An exposed stretch of β-strand sets a binding partner two chemical tasks: to satisfy backbone groups that would otherwise hydrogen-bond to water, and to accommodate the side chains on either face. On this target, a plastocyanin-like domain-containing protein from Actinomycetes, the site was a largely hydrophobic N-terminal segment with acidic residues near one end.

The target sequence, possibly one domain of the protein, was: MFGAVVIDPPGLPEVDHEYLLVQNETYLGPAGDSDGPADAAVAPENVATGVPSLTMFNGHATQYMHAPLAAQVGDRVRIWVLAAGPSKGVSFHVVGGQFDTVYKEGVYLLRPGETGGGGAQVLDLASAQGGFVELEFSEPGTYPFVNHSLAEAERGAKGLIRVSP

The starting minibinder had 69 residues: SRVRIKPLPGGLLVVIVRLEEDEVVDDIRVALDDDGRPILVITINSRDYVETIVVDLNGRYRKEIRRKN

Nothing was measured experimentally; all structures and effects on binding were computed predictions.

Binder strand 2 paired with the target backbone between Met1 and Asp8, while hydrophobic side chains from other strands and loops covered target Phe2, Val5 and Ile7. Each round introduced two mutations into the best binder so far, called the template.

Round 1 combined Leu12Met, at a strand 2 residue lying against target Met1 and Gly3, with Val54Ile, which had no steady partner. The score was essentially unchanged, and the template stayed. Methionine kept only the Gly3 contact, suggesting some tolerance here.

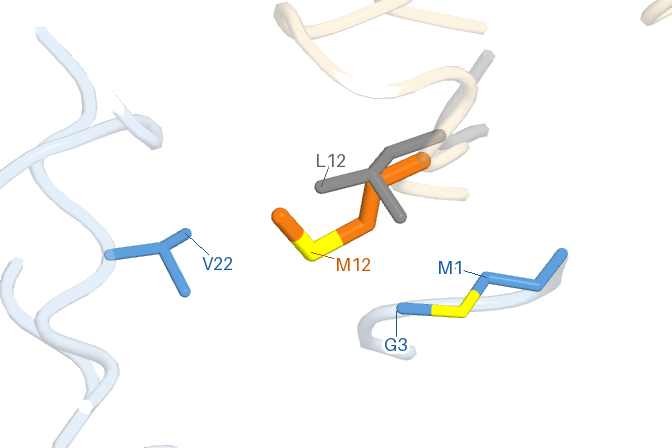
Leu12Met beside target Met1, Gly3 and Val22, with the old side chain gray, the new one orange and the target blue. Dashes in these pictures mark polar contacts in a single prediction; the text goes by what most predictions agree on, which may be fewer bonds.

Round 2 tried Val17His and Glu21Leu. The valine had made backbone hydrogen bonds with target Val6 and Asp8 and touched Ile7; the loop glutamate had rested on target Pro10. The pair was expected to hurt. No reliable pose emerged, perhaps because polar histidine suited the hydrophobic surface poorly.

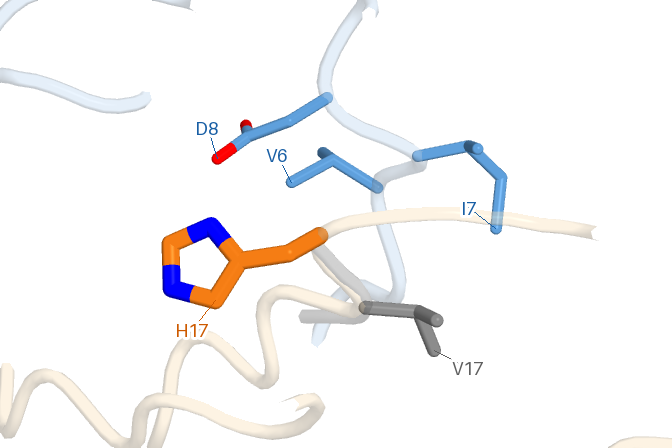
Val17His with target Val6, Ile7 and Asp8.

In round 3, Leu12Glu replaced the leucine against target Met1 and Gly3, and Val55Phe enlarged a strand 5 contact with target Phe2. Superior by the score, this design became the template. Glutamate retained both partners, whereas phenylalanine only grazed Phe2. Binder Arg4 gained a salt bridge and Leu19 a backbone hydrogen bond, both to target Asp8, so the benefit may have been indirect.

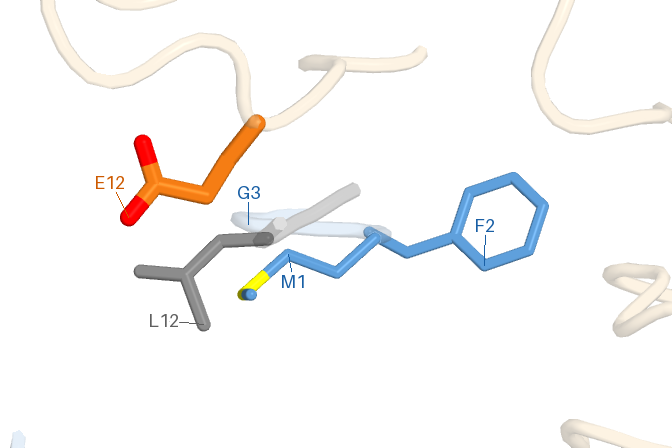
Leu12Glu with target Met1, Phe2 and Gly3.

Round 4 changed two loop residues: Arg2Glu, where there had been no steady contact, and Leu57Met, where leucine had covered target Met1 and Phe2. The variant was inferior by the score, and its placement was too uncertain to show why.

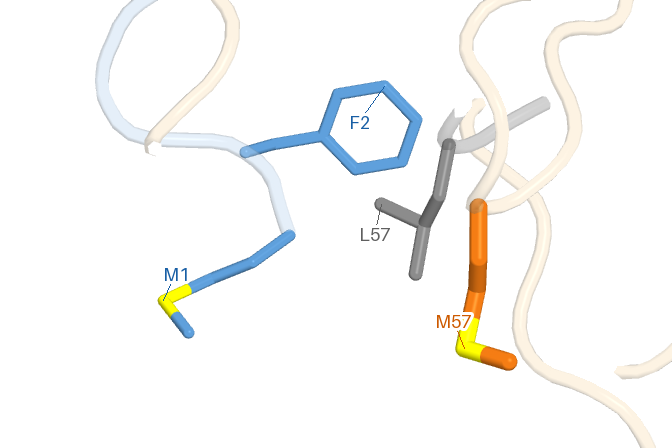
Leu57Met with target Met1 and Phe2.

Round 5 brought Leu13Gln and Ile16Gln to strand 2, where the old side chains had touched target Phe2 and Val6, respectively. Together they were expected to help, and both entered the template. Binder Gln13 preserved the leucine's contacts. Gln16 still lay against target Val6 but added hydrogen bonds to Asp8 and Glu18. Glutamine plausibly suited this boundary, offering methylene groups to the valine and an amide to the carboxylates.

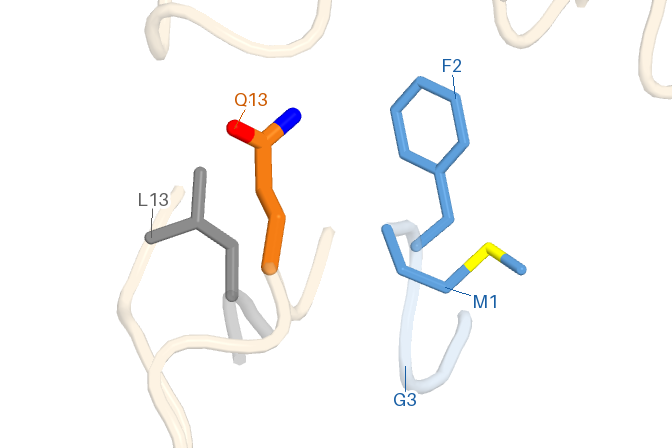
Leu13Gln with target Met1, Phe2 and Gly3.

Round 6 paired Lys6Arg, at a strand 1 residue grazing target Glu18, with Ile44Leu, which lacked a steady contact from strand 4. The result was far superior by the score and became the template. Arginine only brushed target Glu18 and Leu20, and leucine found no partner. Binder Leu19 regained its backbone bond to target Asp8, lost in the previous round, and met Pro10, while binder Arg18 lost salt bridges. These contacts did not readily explain so large a gain.

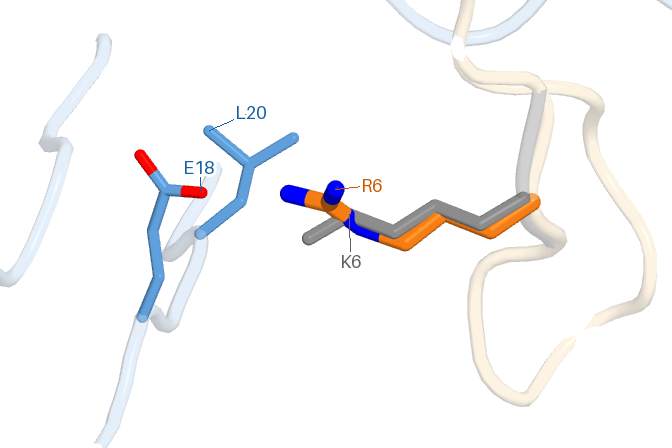
Lys6Arg with target Glu18 and Leu20.

Val17Leu and Arg18His followed in round 7. The valine had paired with the backbone of target Val6 and Asp8, and the arginine had leaned on Asp8. These mutations were expected to hurt greatly. Leucine reached target Ile7, but binder Leu19 lost its hold on target Asp8 and Pro10, suggesting a disturbance at the strand's end.

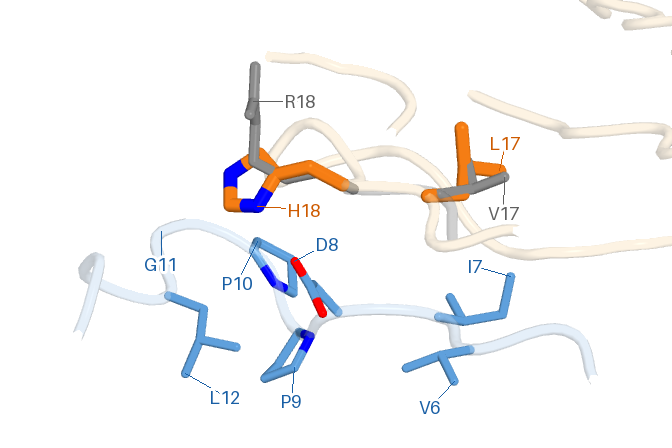
Val17Leu and Arg18His along target Val6 through Leu12.

Round 8 tested Val30Ala, at a marginal contact with target Phe2, and Leu57Asn, at the leucine covering target Met1 and Phe2. By the score, it was far inferior. Alanine made no steady contact, and asparagine traded packing for a hydrogen bond to the Met1 backbone, probably poor compensation for lost hydrophobic cover.

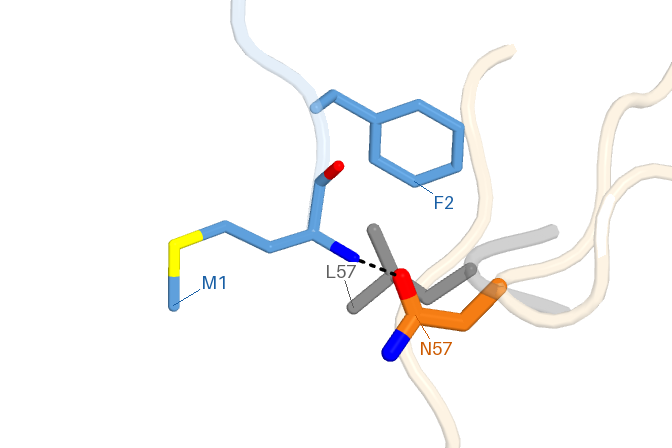
Leu57Asn with target Met1 and Phe2.

In round 9, Gln16Asn shortened the side chain spanning target Val6, Asp8 and Glu18, while Leu57Met revisited the contact with target Met1 and Phe2. The combination was expected to hurt. Methionine kept both partners; asparagine held Val6 and Asp8 but lost Glu18, possibly for lack of reach.

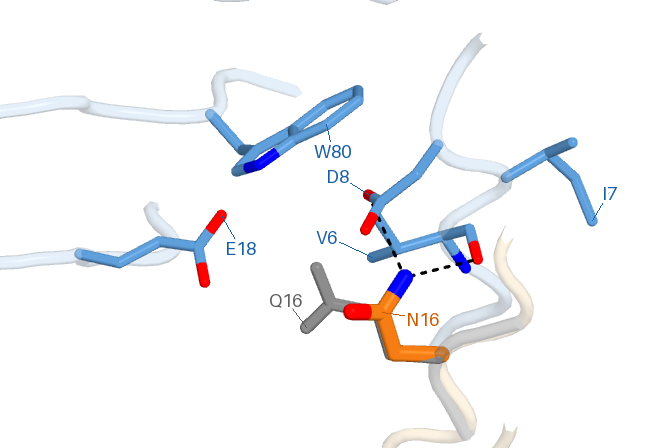
Gln16Asn with target Val6, Asp8 and Glu18.

Round 10 removed two charges through Glu12Gln, beside target Met1 and Gly3, and Glu21Ala, beside target Pro10. This design was markedly inferior by the score. Glutamine switched to target Phe2, alanine scarcely reached Pro10, and binder Leu19 lost its backbone bond to target Asp8. Both ends of the interface appeared to have been unsettled.

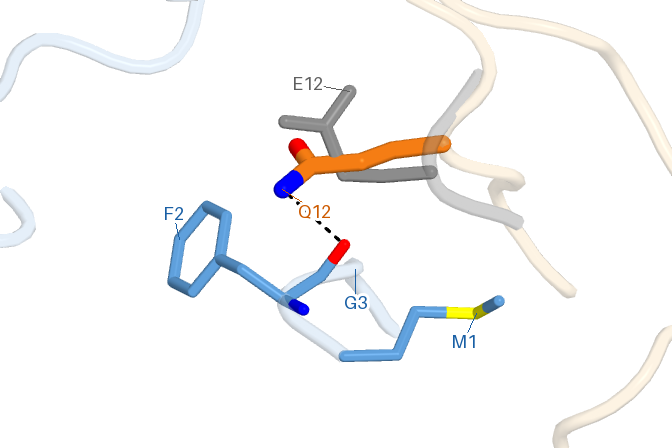
Glu12Gln with target Met1, Phe2 and Gly3.

Round 11 introduced Gln13Tyr and Glu20Tyr. The glutamine had touched target Phe2 and made backbone bonds with Met1, Gly3 and Ala4; the glutamate had skimmed target Pro10. The tyrosines were expected to hurt substantially. Binder Tyr13 lost the Phe2 contact and the Ala4 bond, perhaps because its ring fitted poorly, and Tyr20 remained peripheral.

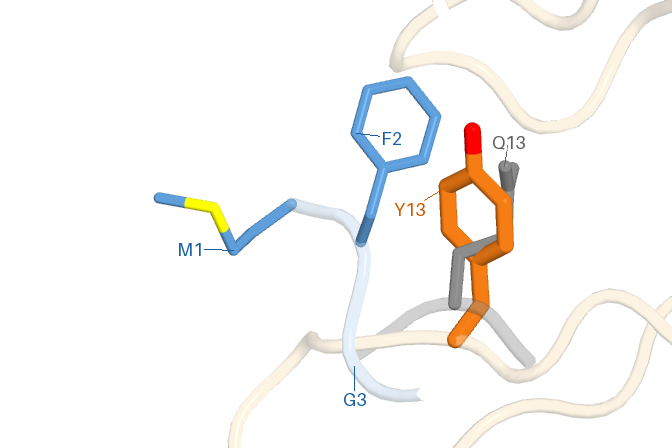
Gln13Tyr with target Met1, Phe2 and Gly3.

Round 12 combined Gln16Val, at the link to target Val6, Asp8 and Glu18, with Leu40Val, at a strand 4 contact with target Phe2 and Val5. The score placed it as far inferior. Binder Val16 kept only target Val6, and binder Val40 hardly reached target Val5. Lost hydrogen bonds and thinner packing could both have contributed.

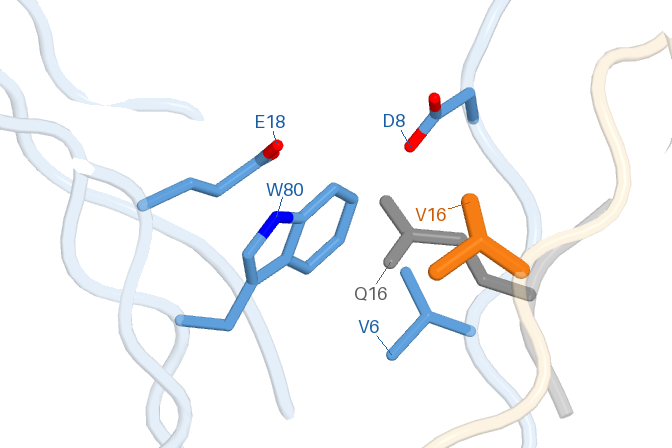
Gln16Val with target Val6, Asp8, Glu18 and Trp80.

In round 13, Glu12Phe altered the contact with target Met1 and Gly3, and Gln16Trp that with Val6, Asp8 and Glu18. The pair was expected to hurt severely. Both rings found partners, including target Trp80 for the tryptophan, but the pose shifted and binder Gln13 lost backbone bonds to target Met1 and Gly3. Added bulk apparently came at the cost of strand pairing.

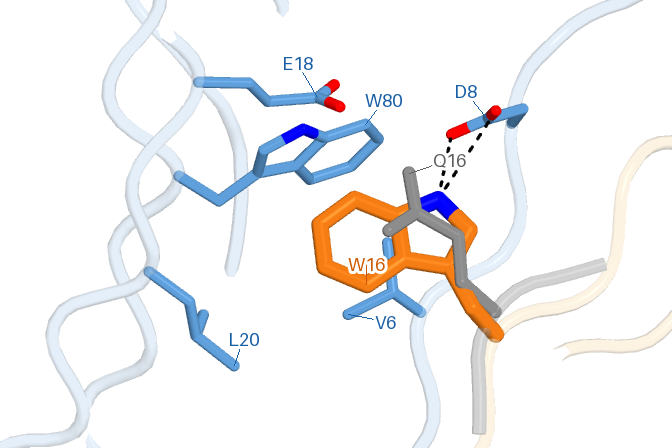
Gln16Trp with target Val6, Asp8, Glu18, Leu20 and Trp80.

Round 14 joined Glu12Tyr, again beside target Met1 and Gly3, to Leu19Val, whose leucine had touched target Ile7 and Pro10 and bonded to the Asp8 backbone. It proved far inferior by the score. Tyrosine kept only Met1, and valine left Ile7 and moved its backbone bond to target Gly11. Binder Val25, Ile28 and Leu40 also lost contacts, suggesting a wider loosening.

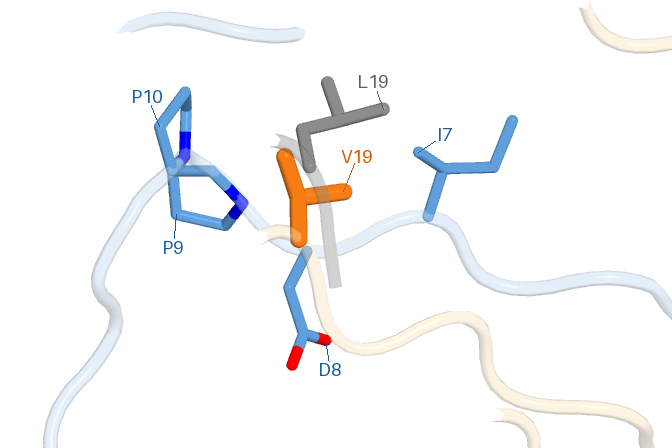
Leu19Val with target Ile7, Asp8, Pro9 and Pro10.

Round 15 restored two starting residues with Gln13Leu and Phe55Val; the glutamine had lain against target Phe2, which the phenylalanine only grazed. The change was about neutral by the score, and the template was retained. Both restored side chains touched Phe2, and backbone pairing held. This hinted that their companion mutations at positions 12 and 16 had mattered more in the earlier gains.

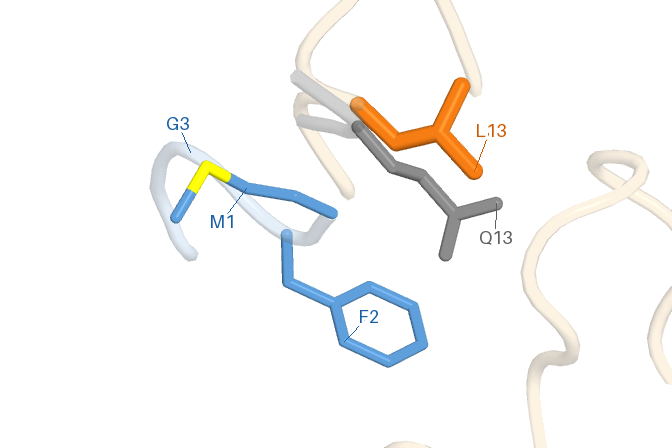
Gln13Leu with target Met1, Phe2 and Gly3.

Ile42Tyr and Asp56Asn, in round 16, changed faint contacts with target Val5 and Phe2, respectively. They were expected to hurt considerably. The binder could not be placed with confidence, so crowding by tyrosine remained only a conjecture.

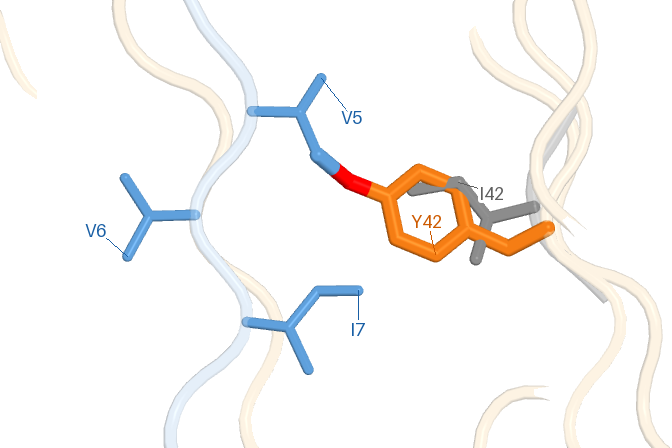
Ile42Tyr with target Val5, Val6 and Ile7.

Round 17 made Gln13Asp, at the backbone-paired residue beside target Phe2, and Ile28Val, at a strand 3 contact with target Val5. The variant was greatly inferior by the score and had no dependable pose. A charge beside the aromatic ring, or reduced cover for Val5, might have been responsible.

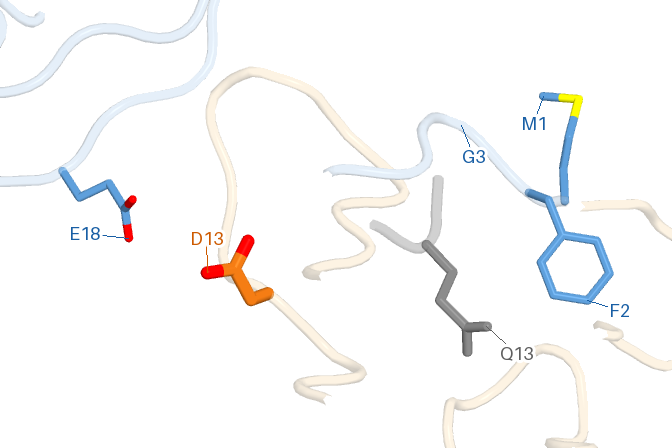
Gln13Asp laid onto the earlier design's pose, with target Met1, Phe2, Gly3 and Glu18.

Round 18 paired Ile42Met, at the light contact with target Val5, with Leu57Ile, over target Met1 and Phe2. These exchanges were expected to hurt. Methionine reached target Ile7, but isolanding at position 57 kept only Phe2, suggesting that side-chain shape mattered as well as hydrophobicity.

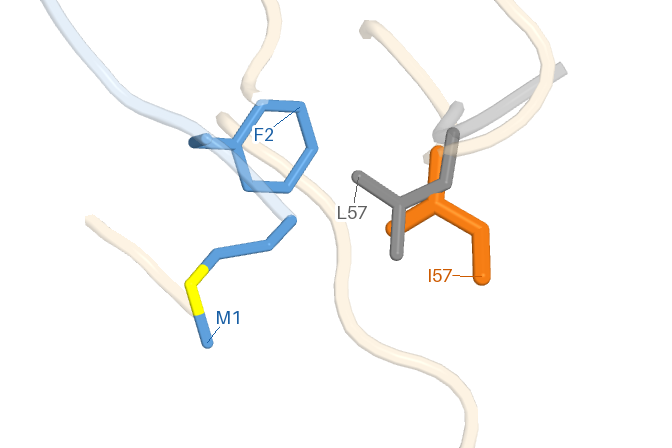
Leu57Ile with target Met1 and Phe2.

In round 19, Val14Gln replaced a valine against target Ala4 and Leu20, and Val25Phe one against target Ile7. The design was far inferior by the score. No credible pose was found; burying an amide or forcing a ring into a valine's space could each have been costly.

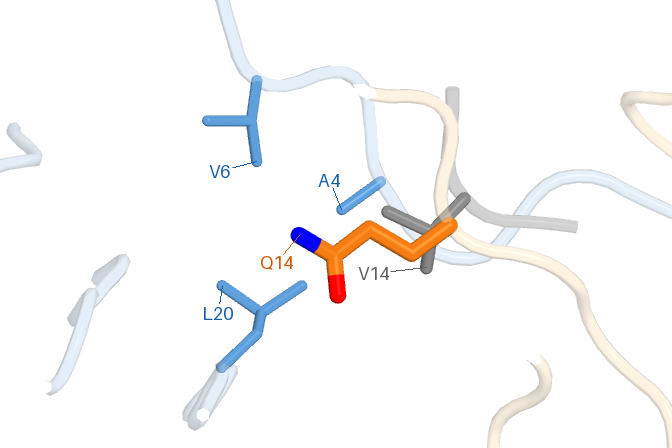
Val14Gln with target Ala4, Val6 and Leu20.

The best design was the template from round 6, carrying Lys6Arg, Leu12Glu, Leu13Gln, Ile16Gln, Ile44Leu and Val55Phe. It was far superior to the start by the score, and its interface was predicted with confidence.

Its sequence was: SRVRIRPLPGGEQVVQVRLEEDEVVDDIRVALDDDGRPILVITLNSRDYVETIVFDLNGRYRKEIRRKN

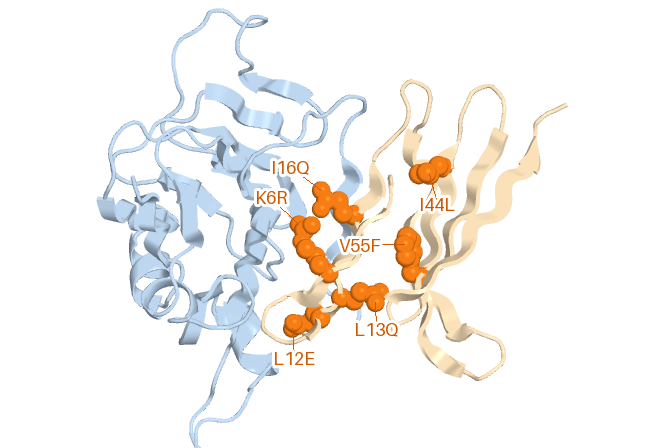
The final complex, with the target pale blue, the binder pale orange and side chains differing from the start as orange spheres.

The predictions favored a binder whose positions 13, 15, 17 and 19 paired with the target backbone from Met1 to Asp8. Around this pairing they favored aliphatic side chains of matching size: binder Val14 against target Ala4 and Leu20, Leu19 against target Ile7 and Pro10, and Val25, Ile28, Leu40 and Leu57 over the face formed by target Ile7, Val5, Phe2 and Met1. Glutamine was preferred at binder position 16, where it reached both target Asp8 and Glu18. Glutamate was preferred at 12, although no salt bridge explained it, while 13 accepted glutamine or leucine. Binder Arg6 and Leu44 were favored as a pair despite little direct contact.

The predictions disfavored designs with aromatic residues at binder positions 12, 13 or 16, shorter or more polar side chains in the hydrophobic cover, or any tested replacement of Leu57. Because mutations came in pairs, these individual preferences remained inferences. Across the rounds, a new side-chain contact seldom appeared to repay lost backbone pairing or hydrophobic cover.